Researcher: The target is a PqqD family protein from Streptomyces: MPAEVHGRAVPRHGLEVRIRSSEGAILLARYDQAYELPEVAAFIWRRIDGTDRVEDIARAVAERYGIDAGTALTDTAEMLAWLLDEELIRLGD

The starting binder is a nanobody, numbered sequentially along its chain: ELQLVESGGGLVQAGGSLTVSCAASGRTSSIDAMGWSRQAPGKERELVAVIDRDGNIKYADTVKGRFTISRDNAKNTLYLQMNSLKPEDTAMYYCAAEFAGAYPIIYWGQGTQVTVSG

The two are predicted to dock like this:
């Protein structure tokens, strides 16, 4: 299972992540592993700035895409847990 | 944690056949769909074929009727059988795995080269 990510956590981009934008998606590379973040995941990635909490990012997702706030929080936290497990992000504090 | 390793690429004459494989290891239980994409020099990466957890399959129009995707769940291995190959099928072929979830992340392998000479 991926690591747990709570709503109050503050994510930051991982230190050795190479980033490229392509047609609304974001392409990430870390060492020899490549990842693609499609539209909604790309939106979340762009809001990872070391300041906003997970709950703030999820609220933005809910507003942008018309998604129930509780659902957006659960789904955003789940995606961020996968990014954390792959060391594409770090949590603050 | 998830690793995708492609193999089986090579040089083949136009009209020939080739099968490429992708072995998945690590966190394979979280995979919701797997597929193949390809990228020719100077071109954008193009989706070739996808098979989901339920066995539903989609192909790009450019390969329908010539390519067959299949999956061996016991071995966590994805296959692409390519028949009636054309020079325009020349590309690096990448395995991809999509994790389950509302906002899925796509993992990409490093690719295997397929070269079709005419």
């Amino acid at each position: 299972m991926p690591a747990e990510v709570h709503g109050r956590a503050v994510p930051r981009h991982g230190l050795e992540v190479r980033i490229r934008s392509s047609e609304g998606a974001i392409l990430l590379a870390r060492y020899d592993q490549a990842y693609e973040l499609p539209e909604v995941a790309a939106f979340i990635w762009r809001r990872i700035d070391g300041t906003d909490r997970v709950e703030d990012i999820a609220r933005a997702v809910a507003e942008r895409y018309g998604i129930d706030a509780g659902t957006a929080l659960t789904d955003t936290a789940e995606m961020l847990a996968w990014l954390l497990d792959e060391e594409l992000i770090r949590l603050g504090d | 944690e998830l690793q995708l390793v492609e193999s089986g690429g090579g040089l083949v004459q136009a009209g020939g056949s080739l099968t490429v494989s992708c072995a998945a290891s690590g966190r394979t239980s979280s995979i919701d769909a797997m597929g193949w994409s390809r990228q020719a020099p100077g071109k954008e990466r193009e989706l070739v074929a996808v098979i989901d957890r339920d066995g539903n399959i989609k192909y790009a129009d450019t390969v329908k009727g010539r390519f067959t995707i299949s999956r061996d769940n016991a071995k966590n291995t994805l296959y692409l059988q390519m028949n009636s190959l054309k020079p325009e099928d020349t590309a690096m072929y990448y395995c991809a795995a999509e994790f389950a979830g509302a906002y899925p992340i796509i993992y990409w392998g490093q690719g295997t080269q397929v070269t079709v000479s005419g």

Modeller: All structures here, and all judgments of whether an edit strengthens, weakens or preserves binding, are computed rather than measured.

Researcher: What does changing the binder's aspartate 54 to glycine do?

Modeller: It is predicted to be harmless, and the starting design remains the baseline. Neither residue at this CDR2 position makes lasting contact with the target.

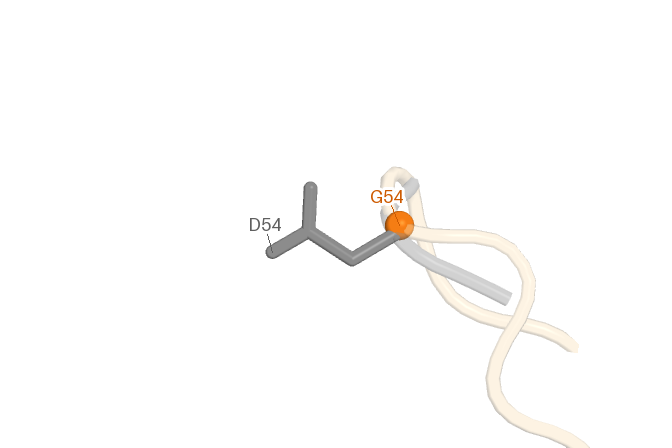
Aspartate 54 to glycine, with the old side chain gray and the new orange; target residues, blue in close-ups, are too distant to appear. Throughout, dashed lines are the polar contacts of just the one model drawn; the description keeps to bonds found in a majority of the models.

Researcher: And tyrosine 107 to valine, in CDR3?

Modeller: This variant outperforms the baseline in silico and replaces it. Valine keeps the contact with target Tyr35 and trades Gln33 for Trp82. Binder Leu2 and Ser30 gain hydrogen bonds to target Glu86 and Trp82, while other contacts disappear, so the benefit may reflect a wider adjustment.

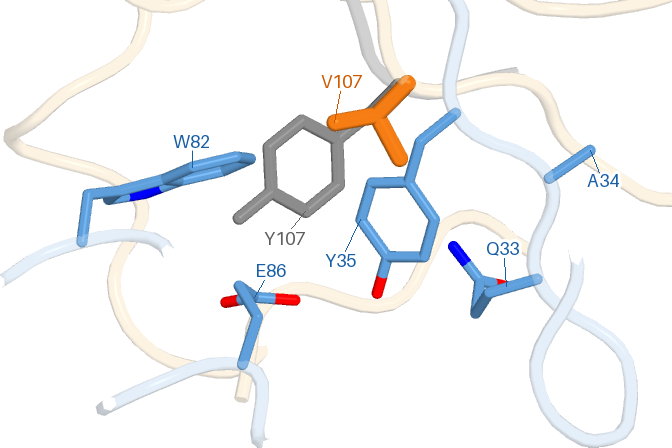
Tyrosine 107 to valine, near target Gln33, Tyr35, Trp82 and Glu86.

Researcher: What about proline 104 to tryptophan, in the same loop?

Modeller: It is predicted to impair binding severely. Proline only grazes target Pro38 and Ala41. Tryptophan rests against Pro38, but binder Ser30 loses its hydrogen bond. Proline's rigid ring may matter for shaping the loop.

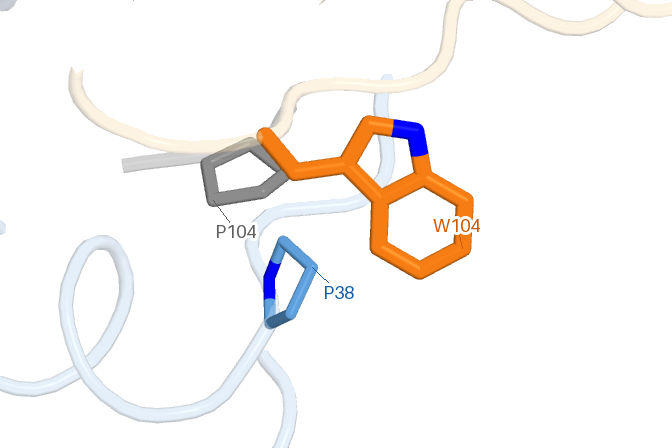
Proline 104 to tryptophan, beside target Pro38.

Researcher: Suppose we combine alanine 102 to arginine with isoleucine 106 to tryptophan.

Modeller: That CDR3 pair underperforms badly in silico. Arg102 adds a salt bridge to target Asp75. Trp106 keeps the backbone hydrogen bond to target Glu36 but loses the packing there, and binder Tyr103 and Ile105 also lose contacts. Neither edit can be blamed alone.

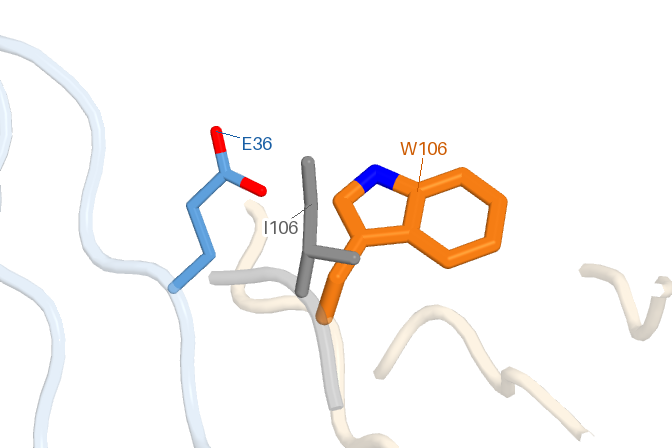
Isoleucine 106 to tryptophan, beside target Glu36.

Researcher: How does isoleucine 106 to leucine fare?

Modeller: It is predicted to be harmful. Leucine preserves both interactions with target Glu36, yet binder Ile105 and Val107 lose contact with target Trp82. The different branching may shift how the neighbouring residues sit.

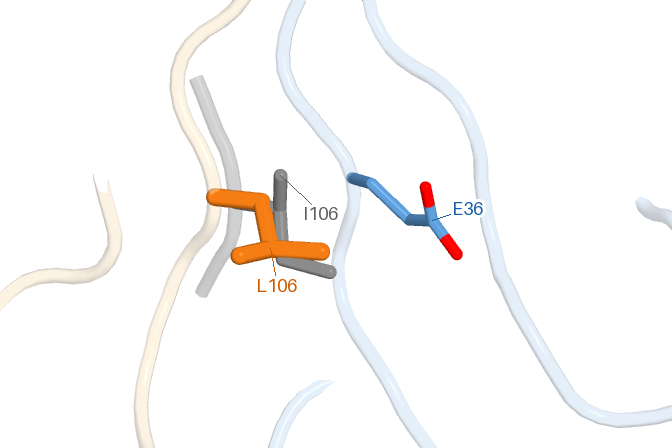
Isoleucine 106 to leucine, beside target Glu36.

Researcher: In CDR1, what happens with arginine 27 to tyrosine?

Modeller: Predicted binding is about the same, so the baseline keeps arginine. Tyrosine gives up the salt bridge to target Asp85 and lies against Trp82, still touching Pro2. That bridge appears replaceable.

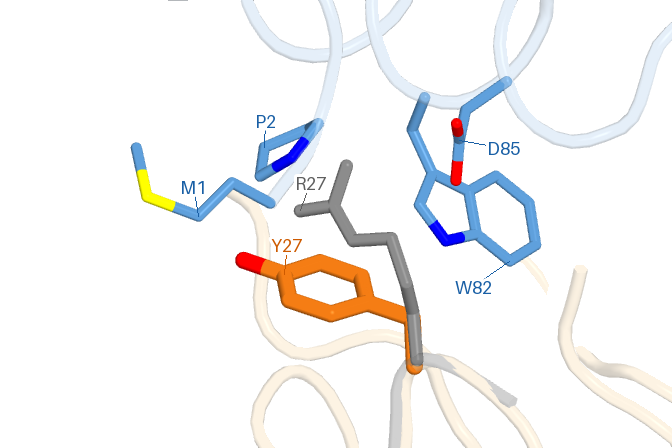
Arginine 27 to tyrosine, near target Met1, Pro2, Trp82 and Asp85.

Researcher: And tyrosine 103 to arginine, in CDR3?

Modeller: The edit is predicted to be very harmful. Tyr103 nestles among the target's helical residues Val40, Ile44, Asp75, Thr76 and Met79. The variant cannot be placed reliably, perhaps because this largely nonpolar pocket accommodates a charge poorly.

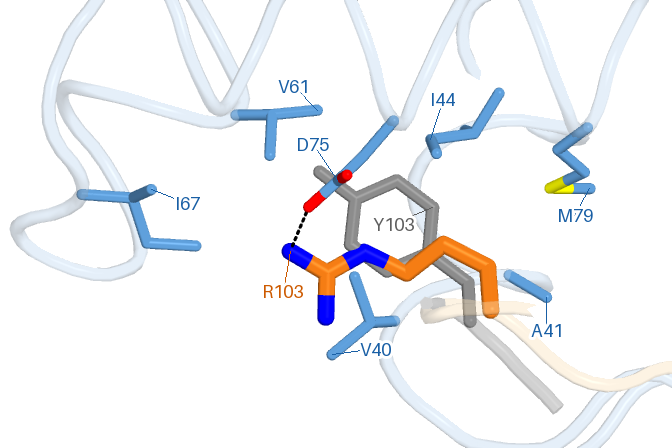
Tyrosine 103 to arginine, among target Val40, Ile44, Asp75 and Met79.

Researcher: What about the opposite charge, tyrosine 103 to aspartate?

Modeller: It also greatly underperforms in silico, and its binding position is uncertain. Aspartate is probably too short to replace the ring's packing, and target Asp75 could repel it.

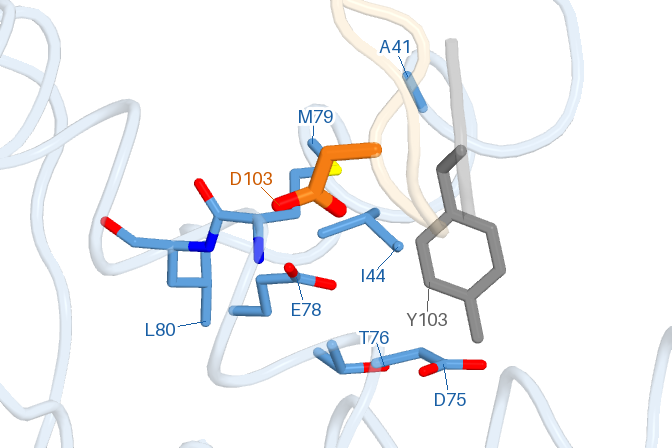
Tyrosine 103 to aspartate, laid onto the baseline's pose near target Ile44, Asp75 and Met79.

Researcher: Take phenylalanine 99 to tyrosine together with isoleucine 105 to phenylalanine.

Modeller: These CDR3 edits are predicted to impair binding. Tyr99 stays on target Trp82 and adds a hydrogen bond to Glu86. Phe105 gains target Tyr35 and Leu83 but loses Met79, while binder Val107 leaves target Trp82. The larger ring may crowd the patch, though the edits' effects aren't separated.

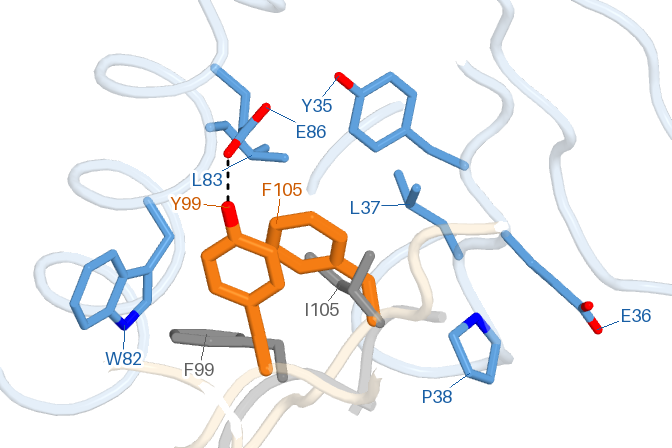
Isoleucine 105 to phenylalanine and phenylalanine 99 to tyrosine, near target Tyr35, Leu37, Trp82 and Glu86.

Researcher: How about tyrosine 103 to leucine with isoleucine 106 to threonine?

Modeller: The variant underperforms by a wide margin in silico. Leu103 retains target Val40, Asp75 and Met79 but misses Ile44 and Thr76. Thr106 keeps only the backbone bond to target Glu36. Thinner packing at either site could be responsible.

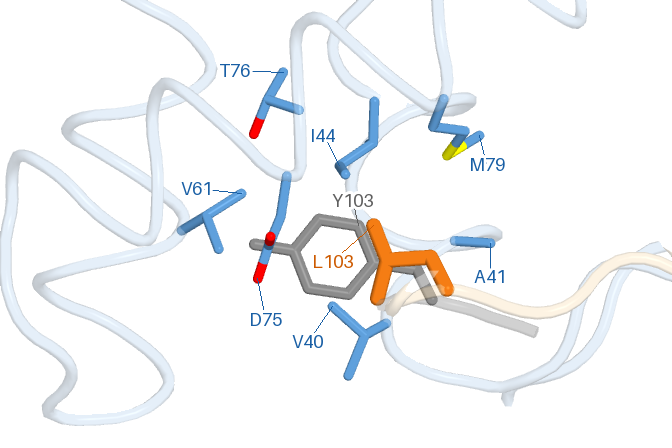
Tyrosine 103 to leucine, among target Val40, Ile44, Thr76 and Met79.

Researcher: And tyrosine 103 to threonine alone?

Modeller: It is predicted to impair binding sharply, with no dependable placement. Threonine is neutral, which suggests that avoiding charge isn't enough and the pocket also needs filling.

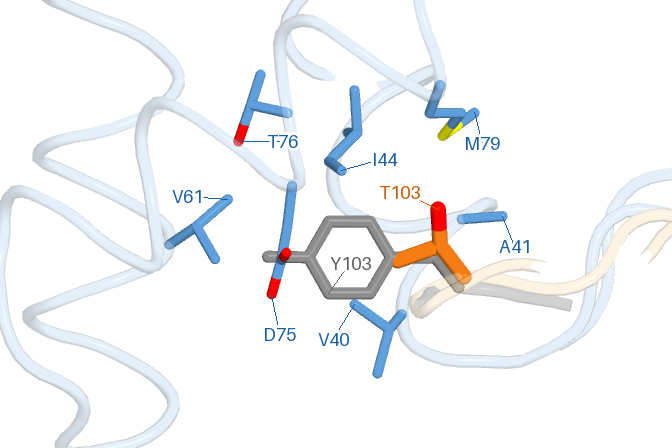
Tyrosine 103 to threonine, among target Val40, Ile44, Val61 and Met79.

Researcher: What comes of arginine 27 to histidine plus phenylalanine 99 to arginine?

Modeller: Together they are predicted to improve binding, and both join Val107 in the baseline. His27 loses the salt bridge to target Asp85 and just brushes Met1. Arg99 keeps target Trp82 and adds Met79, plausibly through its long hydrocarbon stem. The credit belongs to the pair.

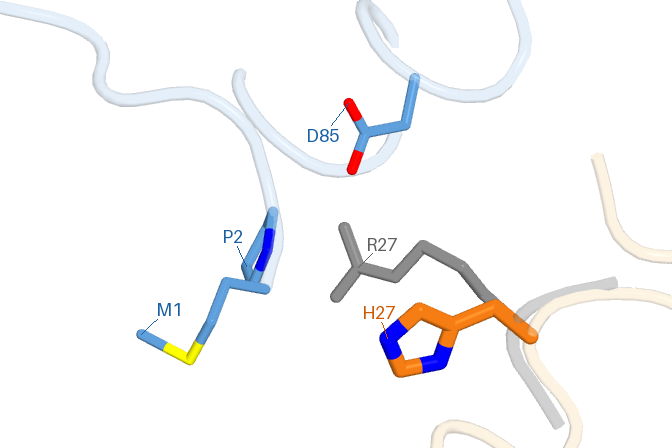
Arginine 27 to histidine, near target Met1, Pro2 and Asp85.

Researcher: From there, arginine 99 to asparagine with alanine 102 to tyrosine?

Modeller: That combination underperforms in silico. Asn99 holds target Trp82 but loses Met79, and Tyr102, despite its bulk, touches only target Asp75, as alanine does. Either edit could carry the cost.

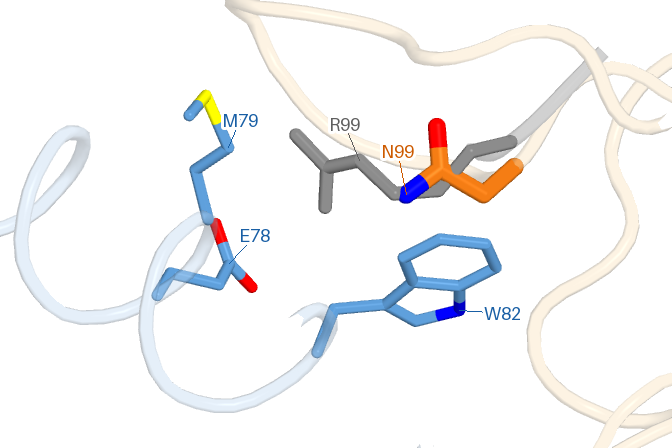
Arginine 99 to asparagine, near target Glu78, Met79 and Trp82.

Researcher: What does arginine 99 to glutamine do by itself?

Modeller: It is predicted to be harmful. Glutamine likewise keeps target Trp82 without Met79, and it removes a positive charge beside an acidic helix. Whether either difference causes the decline is unclear.

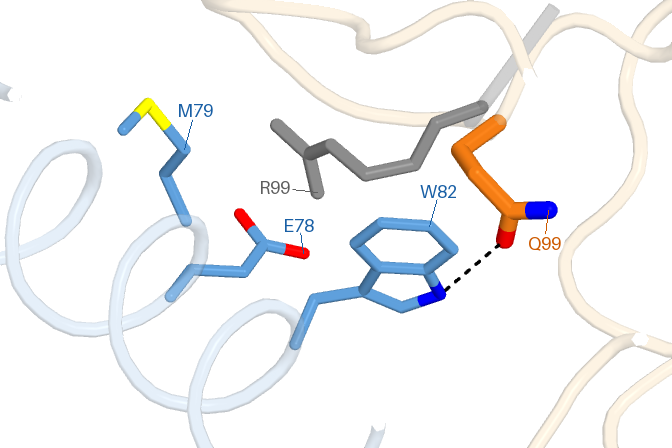
Arginine 99 to glutamine, near target Glu78, Met79 and Trp82.

Researcher: What happens when tyrosine 103 to leucine is paired with isoleucine 105 to glutamate?

Modeller: The pair is predicted to impair binding severely. In the baseline, Tyr103 fills its pocket and Ile105 rests against target Leu37, Met79 and Trp82, but the variant's position is too uncertain to assign new contacts. A charge on that nonpolar patch and a smaller residue in the pocket could both contribute.

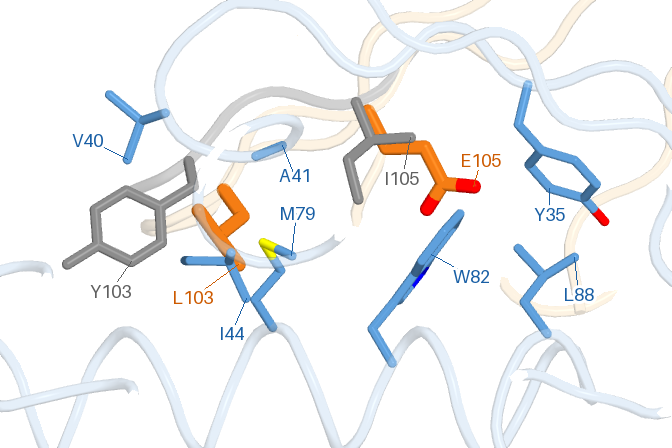
Tyrosine 103 to leucine and isoleucine 105 to glutamate, laid onto the baseline's pose near target Val40, Ile44, Met79 and Trp82.

Researcher: And arginine 99 to threonine?

Modeller: This one is predicted to be harmless, though Arg99 stays in the baseline. Like glutamine, threonine is uncharged and touches target Trp82 without Met79, so neither the charge nor that contact seems essential. The contacts don't explain why glutamine fares worse.

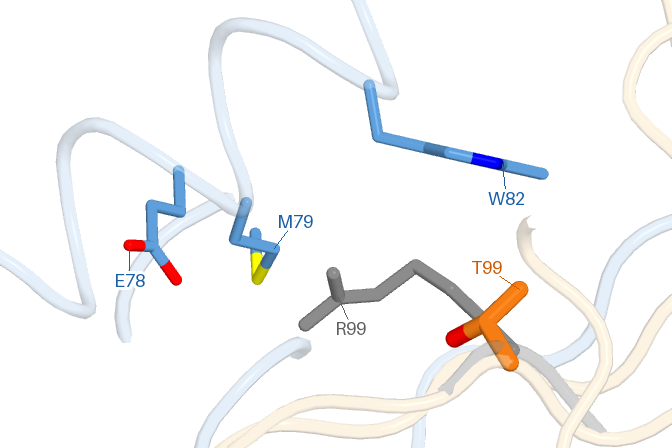
Arginine 99 to threonine, near target Glu78, Met79 and Trp82.

Researcher: Consider serine 30 to threonine, in CDR1, with tyrosine 103 to glutamine.

Modeller: In silico, it underperforms heavily. Thr30 loses serine's hydrogen bond to target Trp82, and Gln103 retains only target Val40 in the pocket. The lost pocket packing is the likelier cause, given the other variants at 103, but it isn't isolated here.

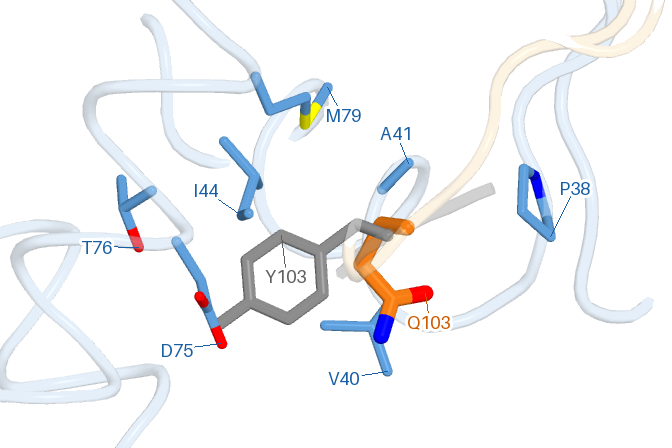
Tyrosine 103 to glutamine, among target Val40, Ile44, Asp75 and Met79.

Researcher: What if we now change valine 107 to tyrosine, the original residue?

Modeller: It is predicted to be helpful, and this variant becomes the baseline. Tyrosine keeps target Tyr35 and exchanges Trp82 for Glu86, while binder Ile105 gains target Leu83. The preference at 107 reverses once His27 and Arg99 are present, suggesting that these positions influence one another.

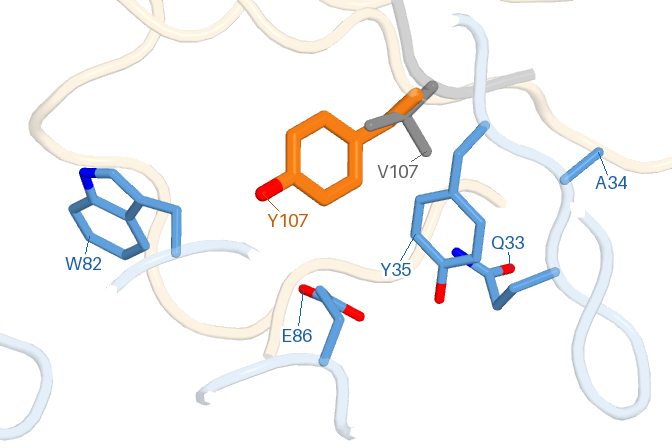
Valine 107 to tyrosine, near target Tyr35, Trp82 and Glu86.

Researcher: On this baseline, how does tyrosine 103 to aspartate fare?

Modeller: It is predicted to impair binding greatly and is dropped. Tyr103 here also reaches target Val61 and Ile67, whereas the aspartate variant has no trustworthy placement. A small, charged group again seems ill suited to the pocket.

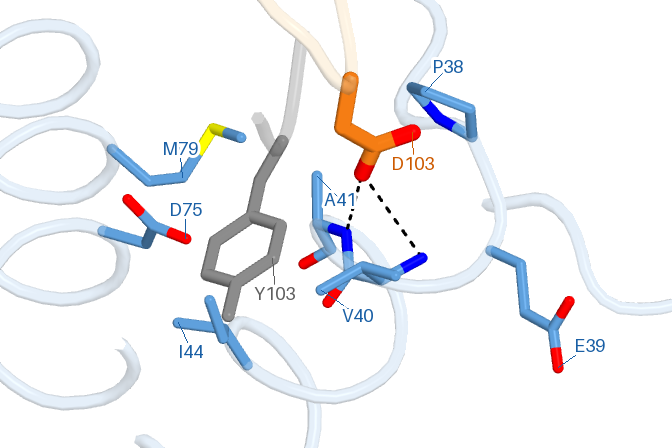
Tyrosine 103 to aspartate, near target Val40, Ile44, Asp75 and Met79.

Researcher: Which design comes out best overall?

Modeller: The current baseline, which far outperforms the start in silico. With Tyr107 restored, its only net edits are arginine 27 to histidine and phenylalanine 99 to arginine. In its confidently modelled interface, both residues lie against target Trp82, and His27 hydrogen-bonds to target Asp85.

Its sequence is: ELQLVESGGGLVQAGGSLTVSCAASGHTSSIDAMGWSRQAPGKERELVAVIDRDGNIKYADTVKGRFTISRDNAKNTLYLQMNSLKPEDTAMYYCAAERAGAYPIIYWGQGTQVTVSG

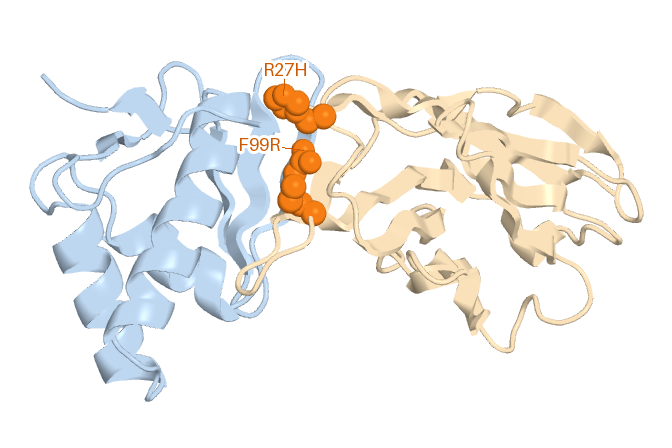
The final complex, with the target pale blue, the binder pale orange and side chains that differ from the start as orange spheres.

Researcher: So what does this target want from a binder?

Modeller: The predictions favor an interface carried by CDR3. Binder Tyr103 supplies a large aromatic ring for the pocket between the target's helices, and Ile105 provides an aliphatic side chain against target Leu37, Met79, Trp82 and Leu83. Binder Ile106 and framework Trp108 pair their backbones with the target strand at Glu36 and Ala34.

Around target Trp82, the predictions favor binder His27 with Arg99, and tyrosine at 107 once that pair is present. Threonine is tolerated at 99 alongside Val107, whereas glutamine is disfavored. The predictions also argue against smaller or charged residues at 103, tryptophan in place of Pro104, and even a swap to leucine at 106. An extra salt bridge or hydrogen bond is no assurance of better predicted binding when the surrounding packing is disturbed.